The target is a bacterial protein containing an N-acetyltransferase domain. Its site combines a strand near the N terminus with neighbouring strands, loops and helices.

Target sequence: MPFIEPVVLTSRDINLVPLAIDHEAGLRAAAADGELWNLRITSVPAPHETRGYIDAALKGRDEGHRFPFAVMENASGMVLGSTSYHDILPDVKRVEIGYTWYAKRVQRSPVNTTCKLLLLTHAFDTLGCNVVGWRTDNFNIESQRAIERLGAKKDGVIRGNVLRRDGTIRDTVMYSLHRGEWPEVRAHLHYLLNKPRGL

The starting minibinder has 81 residues: SDELTKKNIKKFGKQAIANGAPVIVIYVPDKSKFLKHLIKFLKEYIKEKGLSKRKRKQAKKNLKIAKKAYKKAKKEEKKEQ

Predicted starting complex, target first:
Amino acid sequence: MPFIEPVVLTSRDINLVPLAIDHEAGLRAAAADGELWNLRITSVPAPHETRGYIDAALKGRDEGHRFPFAVMENASGMVLGSTSYHDILPDVKRVEIGYTWYAKRVQRSPVNTTCKLLLLTHAFDTLGCNVVGWRTDNFNIESQRAIERLGAKKDGVIRGNVLRRDGTIRDTVMYSLHRGEWPEVRAHLHYLLNKPRGL
Amino acid sequence: SDELTKKNIKKFGKQAIANGAPVIVIYVPDKSKFLKHLIKFLKEYIKEKGLSKRKRKQAKKNLKIAKKAYKKAKKEEKKEQ
């Protein structure tokens, strides 16, 4: 039995469903909202790369090191983006959350916070994870700040370890959240989702 | 409202069953009410004529999970009273 079995993680407004080939058109449309593939620091596929992106993600699932989701809007059935568990280490019950991107129209919405609540709740409370991690490009300041706002702690920087799409080499900033910290982070995520908007 | 929740469950439920995976409800405003509607949908879905053997089996798994979650949500509501 794989450590991460297929699952649909559900909230009122969105769900995370196991990524499948039939999400191809929806993912292509979501990435086109903001032409997200043009960002230097991104893994978002260009329109002609969408099928290959899904194939690679599903291969990682078959090999046991990635579990990709489509982010779905409940009311419309539309794909809003994608997110994954990855770098799955069953022996120490560690996973990372990443390969995360959303259509531009939902980037300033509760969607990302909701996805983190769904993924962290499942990882800590159902999978029994000891650690959930993140990694991001040293120049991706927005991602670093979003991770830190969750209460995650910086573990360090791995220097010169990844080739970017443009052929340059990045440093990778590593973050983690430990199981003992999860109750406080969970309470904070509920606060963020329930507080009055504009305050 | 109840009607908006029921409509969302129909769209969501069919998509989730088609994906072939168990459904875990984590964050909804009234968890026991949401699960009550999901249970009703799944009971009706299981009875549909022409439903594939695979989809019926998955819907039965989801029904079992939803019932267990419903009991847990009702227990939590009693603690808050």

All structures and binding effects described here come from computation, and none has been measured. The best design at each stage is called the current lead.

The first trial puts threonine in place of Val25, a binder strand residue that only grazes the target's Thr10. With this mutation in place, the target is predicted to be engaged less well than by the starting design, and no reliable pose emerges. Threonine has valine's shape but is polar, so the binder may need a hydrophobic group here to support its own fold.

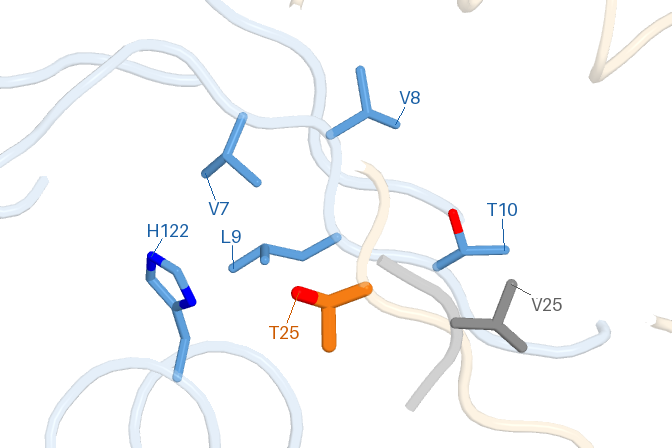
Threonine in place of Val25, laid onto the earlier pose near target Val8, Leu9 and Thr10, with the old side chain gray, the new one orange and target residues blue. In every panel, a dashed line is a polar contact in that particular model; the text goes by what most predictions agree on, which may be fewer bonds.

Next comes aspartate in place of Asn19, which lies in the binder's first helix against target Val17. Once it is adopted, the binder is expected to bind about as before. Asp19 keeps no steady contact, while binder Ile24 gains one with target Leu9. The Val17 contact seems dispensable here, and the lead is unchanged.

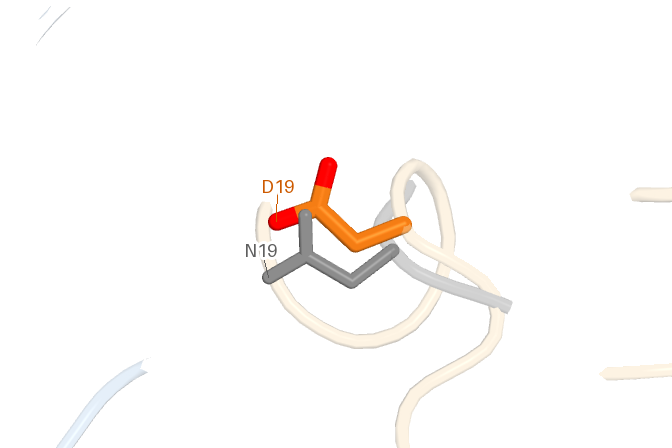
Aspartate in place of Asn19, with the old binder laid onto the new pose.

Arginine is then tried in place of Pro29, a binder loop residue resting on target Arg12. By the model's reckoning, this variant is a weaker binder than the current lead, and its pose is uncertain. Losing proline's rigidity may loosen the loop, and a positive charge is a poor neighbour for Arg12.

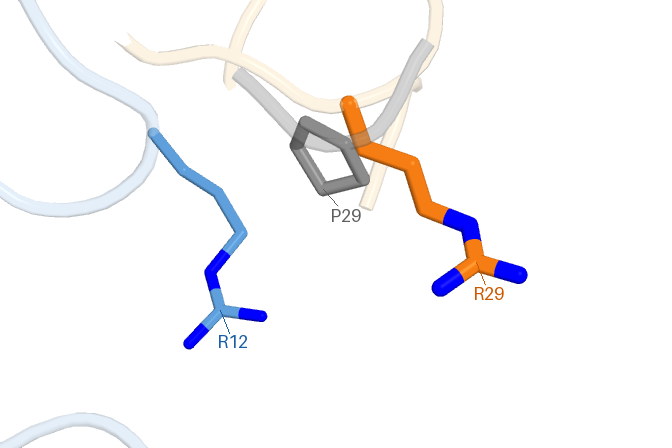
Arginine in place of Pro29, beside target Arg12.

Phenylalanine in place of Tyr27 alters the same loop. The tyrosine packs against target Ser11, Leu117, His190 and Leu193, hydrogen-bonds to Asn194, and pairs its backbone with Thr10 and Arg12. With phenylalanine, predicted engagement is worse than the lead's. The ring keeps its packing, but the bonds to Asn194 and Thr10 disappear, suggesting that this position prefers a polar tip.

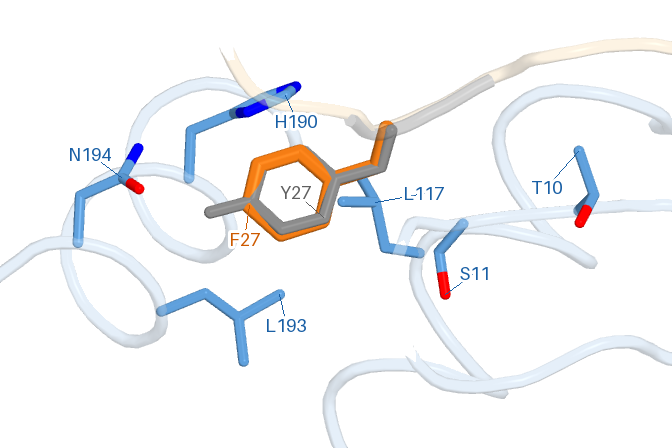
Phenylalanine in place of Tyr27, among target Ser11, Leu117, His190, Leu193 and Asn194.

The following trial combines alanine in place of Ile9, leucine in place of Lys11 and glutamate in place of Lys72. Of these binder residues, only Lys11, in the first helix, holds a steady contact, a hydrogen bond to the backbone of target Ala75. With the set adopted, the binder is predicted to bind far more tightly, and it becomes the current lead.

Leu11 packs against target Asn74, while Ala9 and Glu72 make no lasting contact. Binder Asn8 now hydrogen-bonds to the target's Arg12 backbone, and binder Gln15 bonds to Asn15 and touches Val8, although a few other contacts lapse. The helix may be better seated, but no single mutation can be credited.

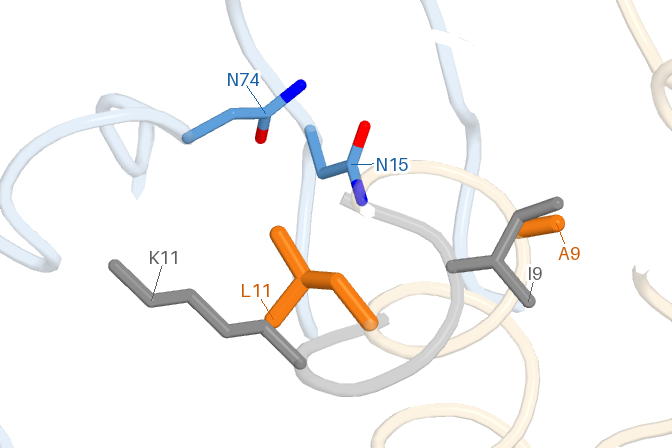
Leucine in place of Lys11 and alanine in place of Ile9, with target Asn15 and Asn74 and the old binder laid onto the new pose.

Another combination puts tryptophan in place of Ala16, valine in place of Ala21 and phenylalanine in place of Tyr27. On the target, Ala16 brushes Val8, Ala21 rests on Val7, and Tyr27 meets Ser11, Leu117 and His190. The model rates this variant a far weaker binder than the lead and cannot place it confidently. Larger side chains may crowd the target's strand, but phenylalanine was already unfavorable alone, so the cause is unresolved.

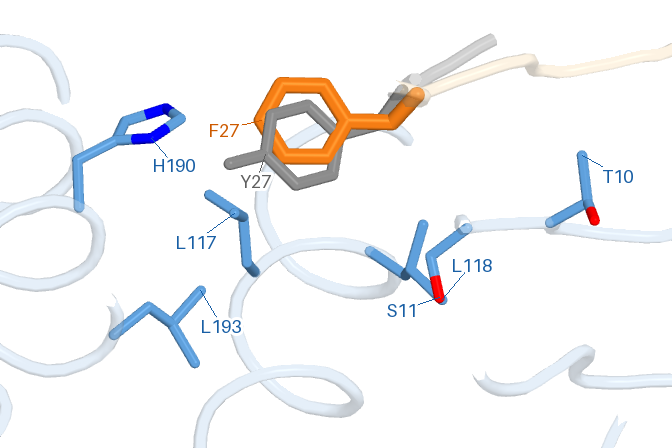
Phenylalanine in place of Tyr27, near target Ser11, Leu117, Leu118 and His190.

Alanine in place of Pro22 changes a binder loop residue that scarcely reaches target Pro6. The target is predicted to be engaged about as well as by the lead, which is retained. Ala22 forms backbone hydrogen bonds with target Pro6 and Val8, since alanine has the amide hydrogen that proline lacks. Greater flexibility may offset that gain.

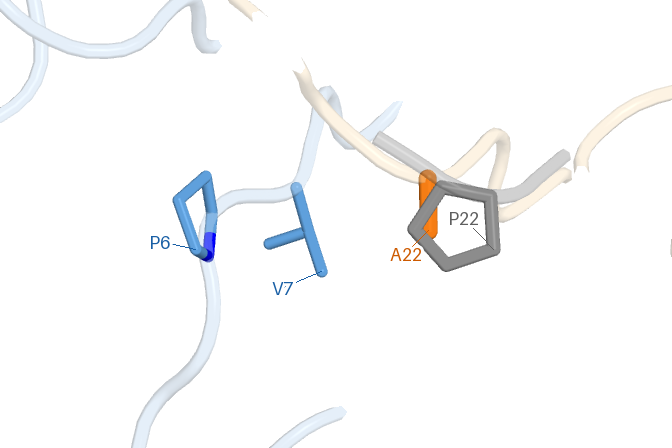
Alanine in place of Pro22, beside target Pro6 and Val7.

The next trial puts isoleucine in place of both Leu4 and Leu11, and lysine in place of Pro29. Leu4 has no steady partner, Leu11 meets target Asn74, and Pro29 meets target Arg12. Once these are adopted, modelled binding is much looser. Ile11 only skims target Asn15 and Asn74, and neither Ile4 nor Lys29 holds a contact. Isoleucine suits helices less well than leucine, and lysine may repeat arginine's problem, but the effects cannot be separated.

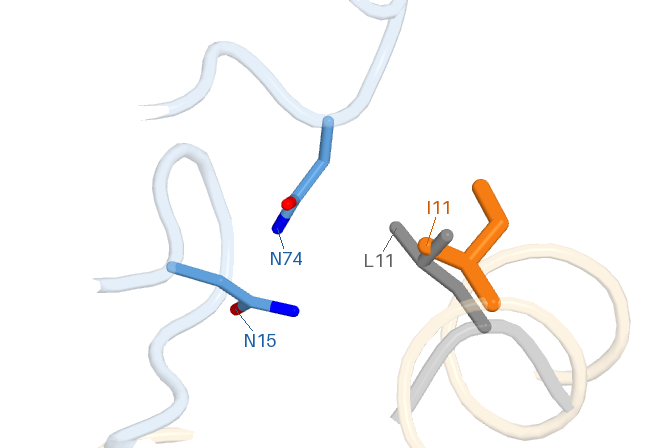
Isoleucine in place of Leu11, near target Asn15 and Asn74.

Alanine in place of Leu11 then changes the residue facing target Asn74 on its own. By the model's reckoning, the variant is a far weaker binder than the lead. Ala11 loses the contact, and binder Gln15 loses its bond to target Asn15, despite added packing around Pro6 and Val7. Leucine's reach probably helps hold the helix in position.

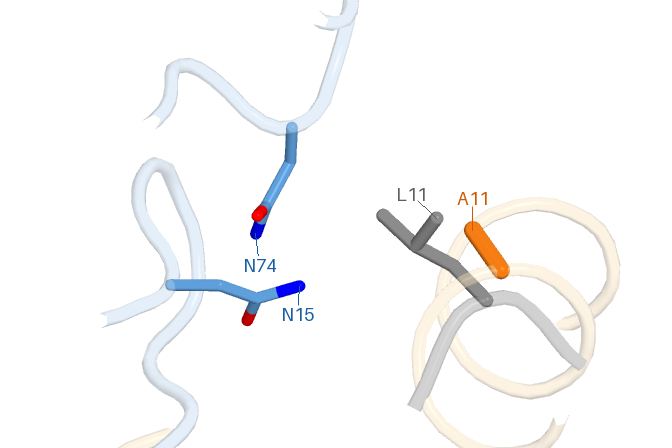
Alanine in place of Leu11, near target Asn15 and Asn74.

Aspartate is tried in place of Tyr27, whose ring lies against target Ser11, Leu117 and His190. With it in place, predicted engagement improves, and the variant becomes the current lead. Asp27 gives up His190, keeps Ser11 and Leu117, and makes a backbone hydrogen bond to Thr10. The ring thus appears unnecessary, and a short polar side chain may let the backbones pair more closely.

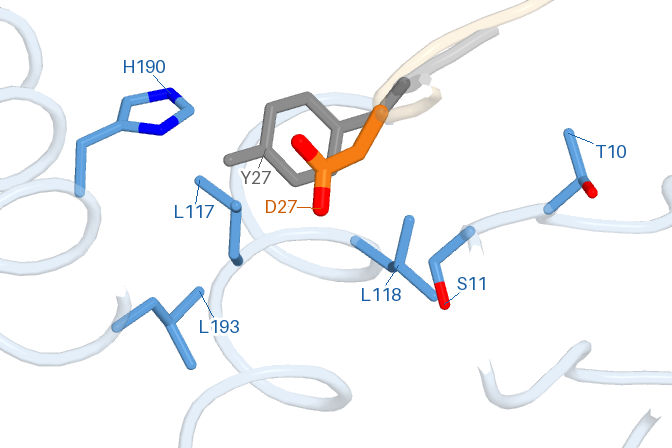
Aspartate in place of Tyr27, near target Thr10, Ser11, Leu117 and His190.

Isoleucine in place of Gln15 alters a binder helix residue that touches target Val8 and Val17 and hydrogen-bonds to Asn15. Once it is adopted, the binder is expected to bind far more loosely. Ile15 retains only Val17. Binder Phe12 and Ala16 gain packing, but Leu4 and Asn8 lose target Arg12, and Leu11 loses Asn74. Glutamine's amide probably fixes the helix in a way a hydrocarbon cannot.

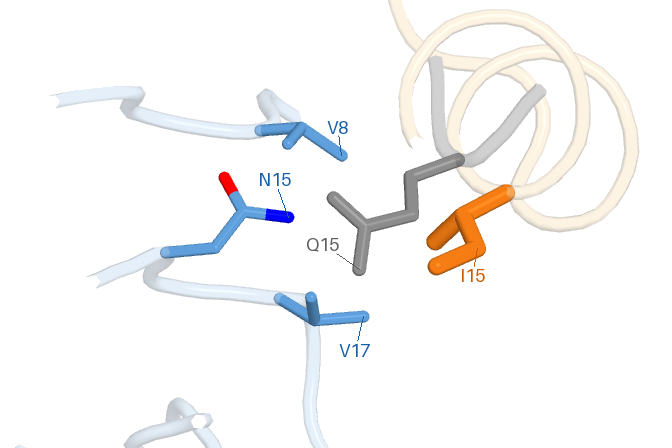
Isoleucine in place of Gln15, among target Val8, Asn15 and Val17.

A further trial joins glutamate in place of Gln15, proline in place of Ala21 and alanine in place of Val28. Gln15 has the partners just described, while in the binder's loops Ala21 meets target Val7 and Val28 meets Thr10 and Ser11. The model judges this a far weaker binder than the lead, with no dependable pose. Losing the amide, constraining the backbone or trimming the valine could each contribute.

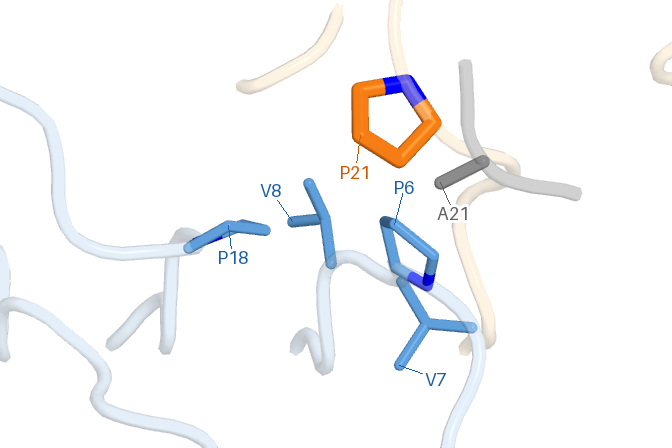
Proline in place of Ala21, near target Pro6, Val7, Val8 and Pro18.

Glutamate in place of Lys78 reverses a charge in the binder's third helix, where the lysine has no steady target contact. Predicted engagement is about equal to that of the lead, which stays. Glu78 also finds no partner, so charge here seems to matter little.

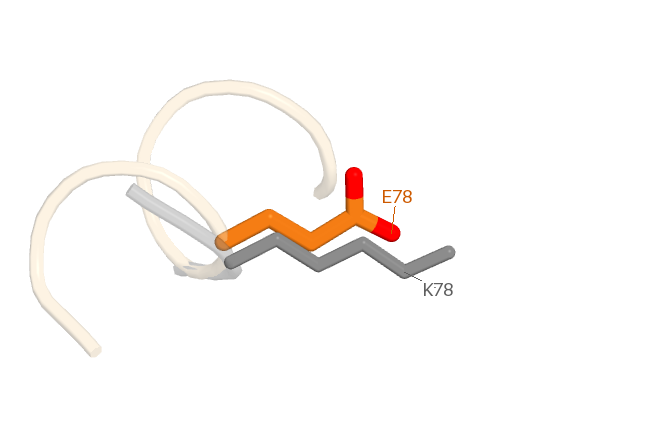
Glutamate in place of Lys78, with no target residue close enough to draw.

Leucine in place of His37 changes the binder's second helix, again at a residue without steady target contact. Once it is adopted, the binder is predicted to bind more tightly, and this becomes the current lead. Leu37 makes no contact either. Binder Phe12 moves from target Val8 to Asn15 and Asn74, and Ala16 replaces Gln15 against Val8. The contacts do not clearly explain the gain, though leucine may improve the binder's internal packing.

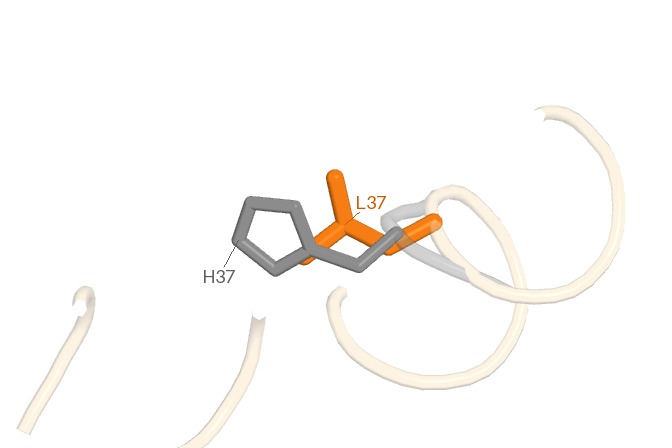
Leucine in place of His37, with no target residue close enough to draw.

Asparagine in place of Val25 is then combined with phenylalanine in place of Asp27 and tyrosine in place of Pro29. On the target, Val25 grazes Thr10, Asp27 pairs with the Thr10 and Arg12 backbones and touches Ser11 and Leu117, and Pro29 rests on Arg12. By the model's reckoning, the variant is a far weaker binder than the lead. Asn25 still grazes Thr10, but Phe27 and Tyr29 hold no steady contacts. The loop appears to disengage, though no one mutation can be blamed.

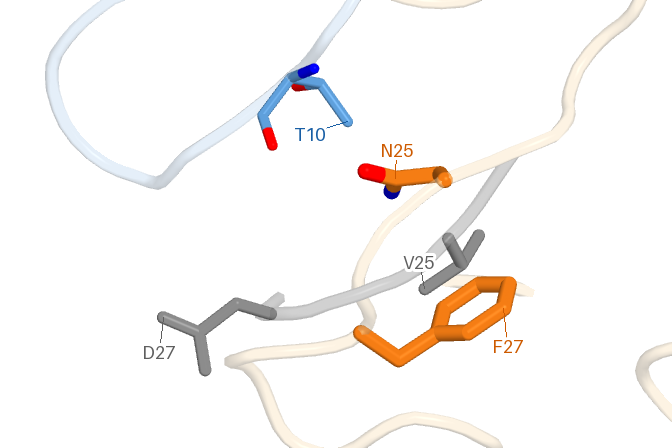
Phenylalanine in place of Asp27 and asparagine in place of Val25, with target Thr10 and the old binder laid onto the new pose.

The best design carries Ala9, Leu11, Asp27, Leu37 and Glu72. It has a confidently modelled interface and is predicted to bind far better than the start.

Final sequence: SDELTKKNAKLFGKQAIANGAPVIVIDVPDKSKFLKLLIKFLKEYIKEKGLSKRKRKQAKKNLKIAKKAYKEAKKEEKKEQ

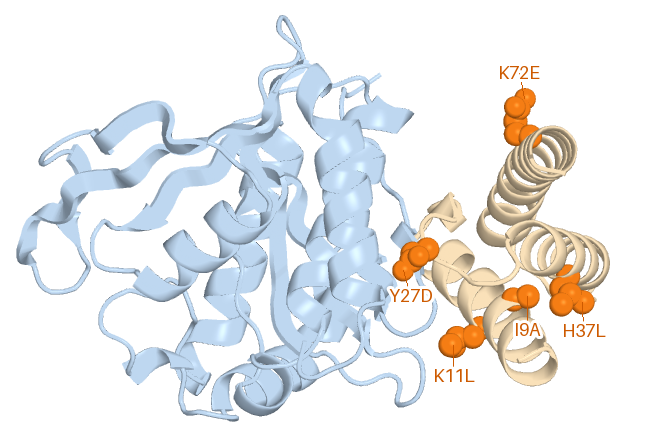
The final complex, with the target pale blue, the binder pale orange and side chains that differ from the start as orange spheres.

The predictions favor a binder that pairs its backbone with the target's Val8, Thr10 and Arg12, using positions 22, 24, 26 and 27. Binder Ile24 and Ile26, never varied here, supply hydrophobic packing against target Val7, Leu9, Leu118 and Thr121. Position 27 does best with a short, polar aspartate beside target Ser11 and Leu117, and position 29 with proline against Arg12. The first helix favors leucine at 11 to reach target Asn74 and glutamine at 15 to bond with Asn15, with Phe12 packing alongside. Away from the interface, leucine is preferred to histidine at 37.

The predictions argue against threonine at binder position 25, phenylalanine at 27, arginine at 29, alanine at 11 and isoleucine at 15. Larger residues at 16 and 21 also warrant caution, although they were tried only in combinations.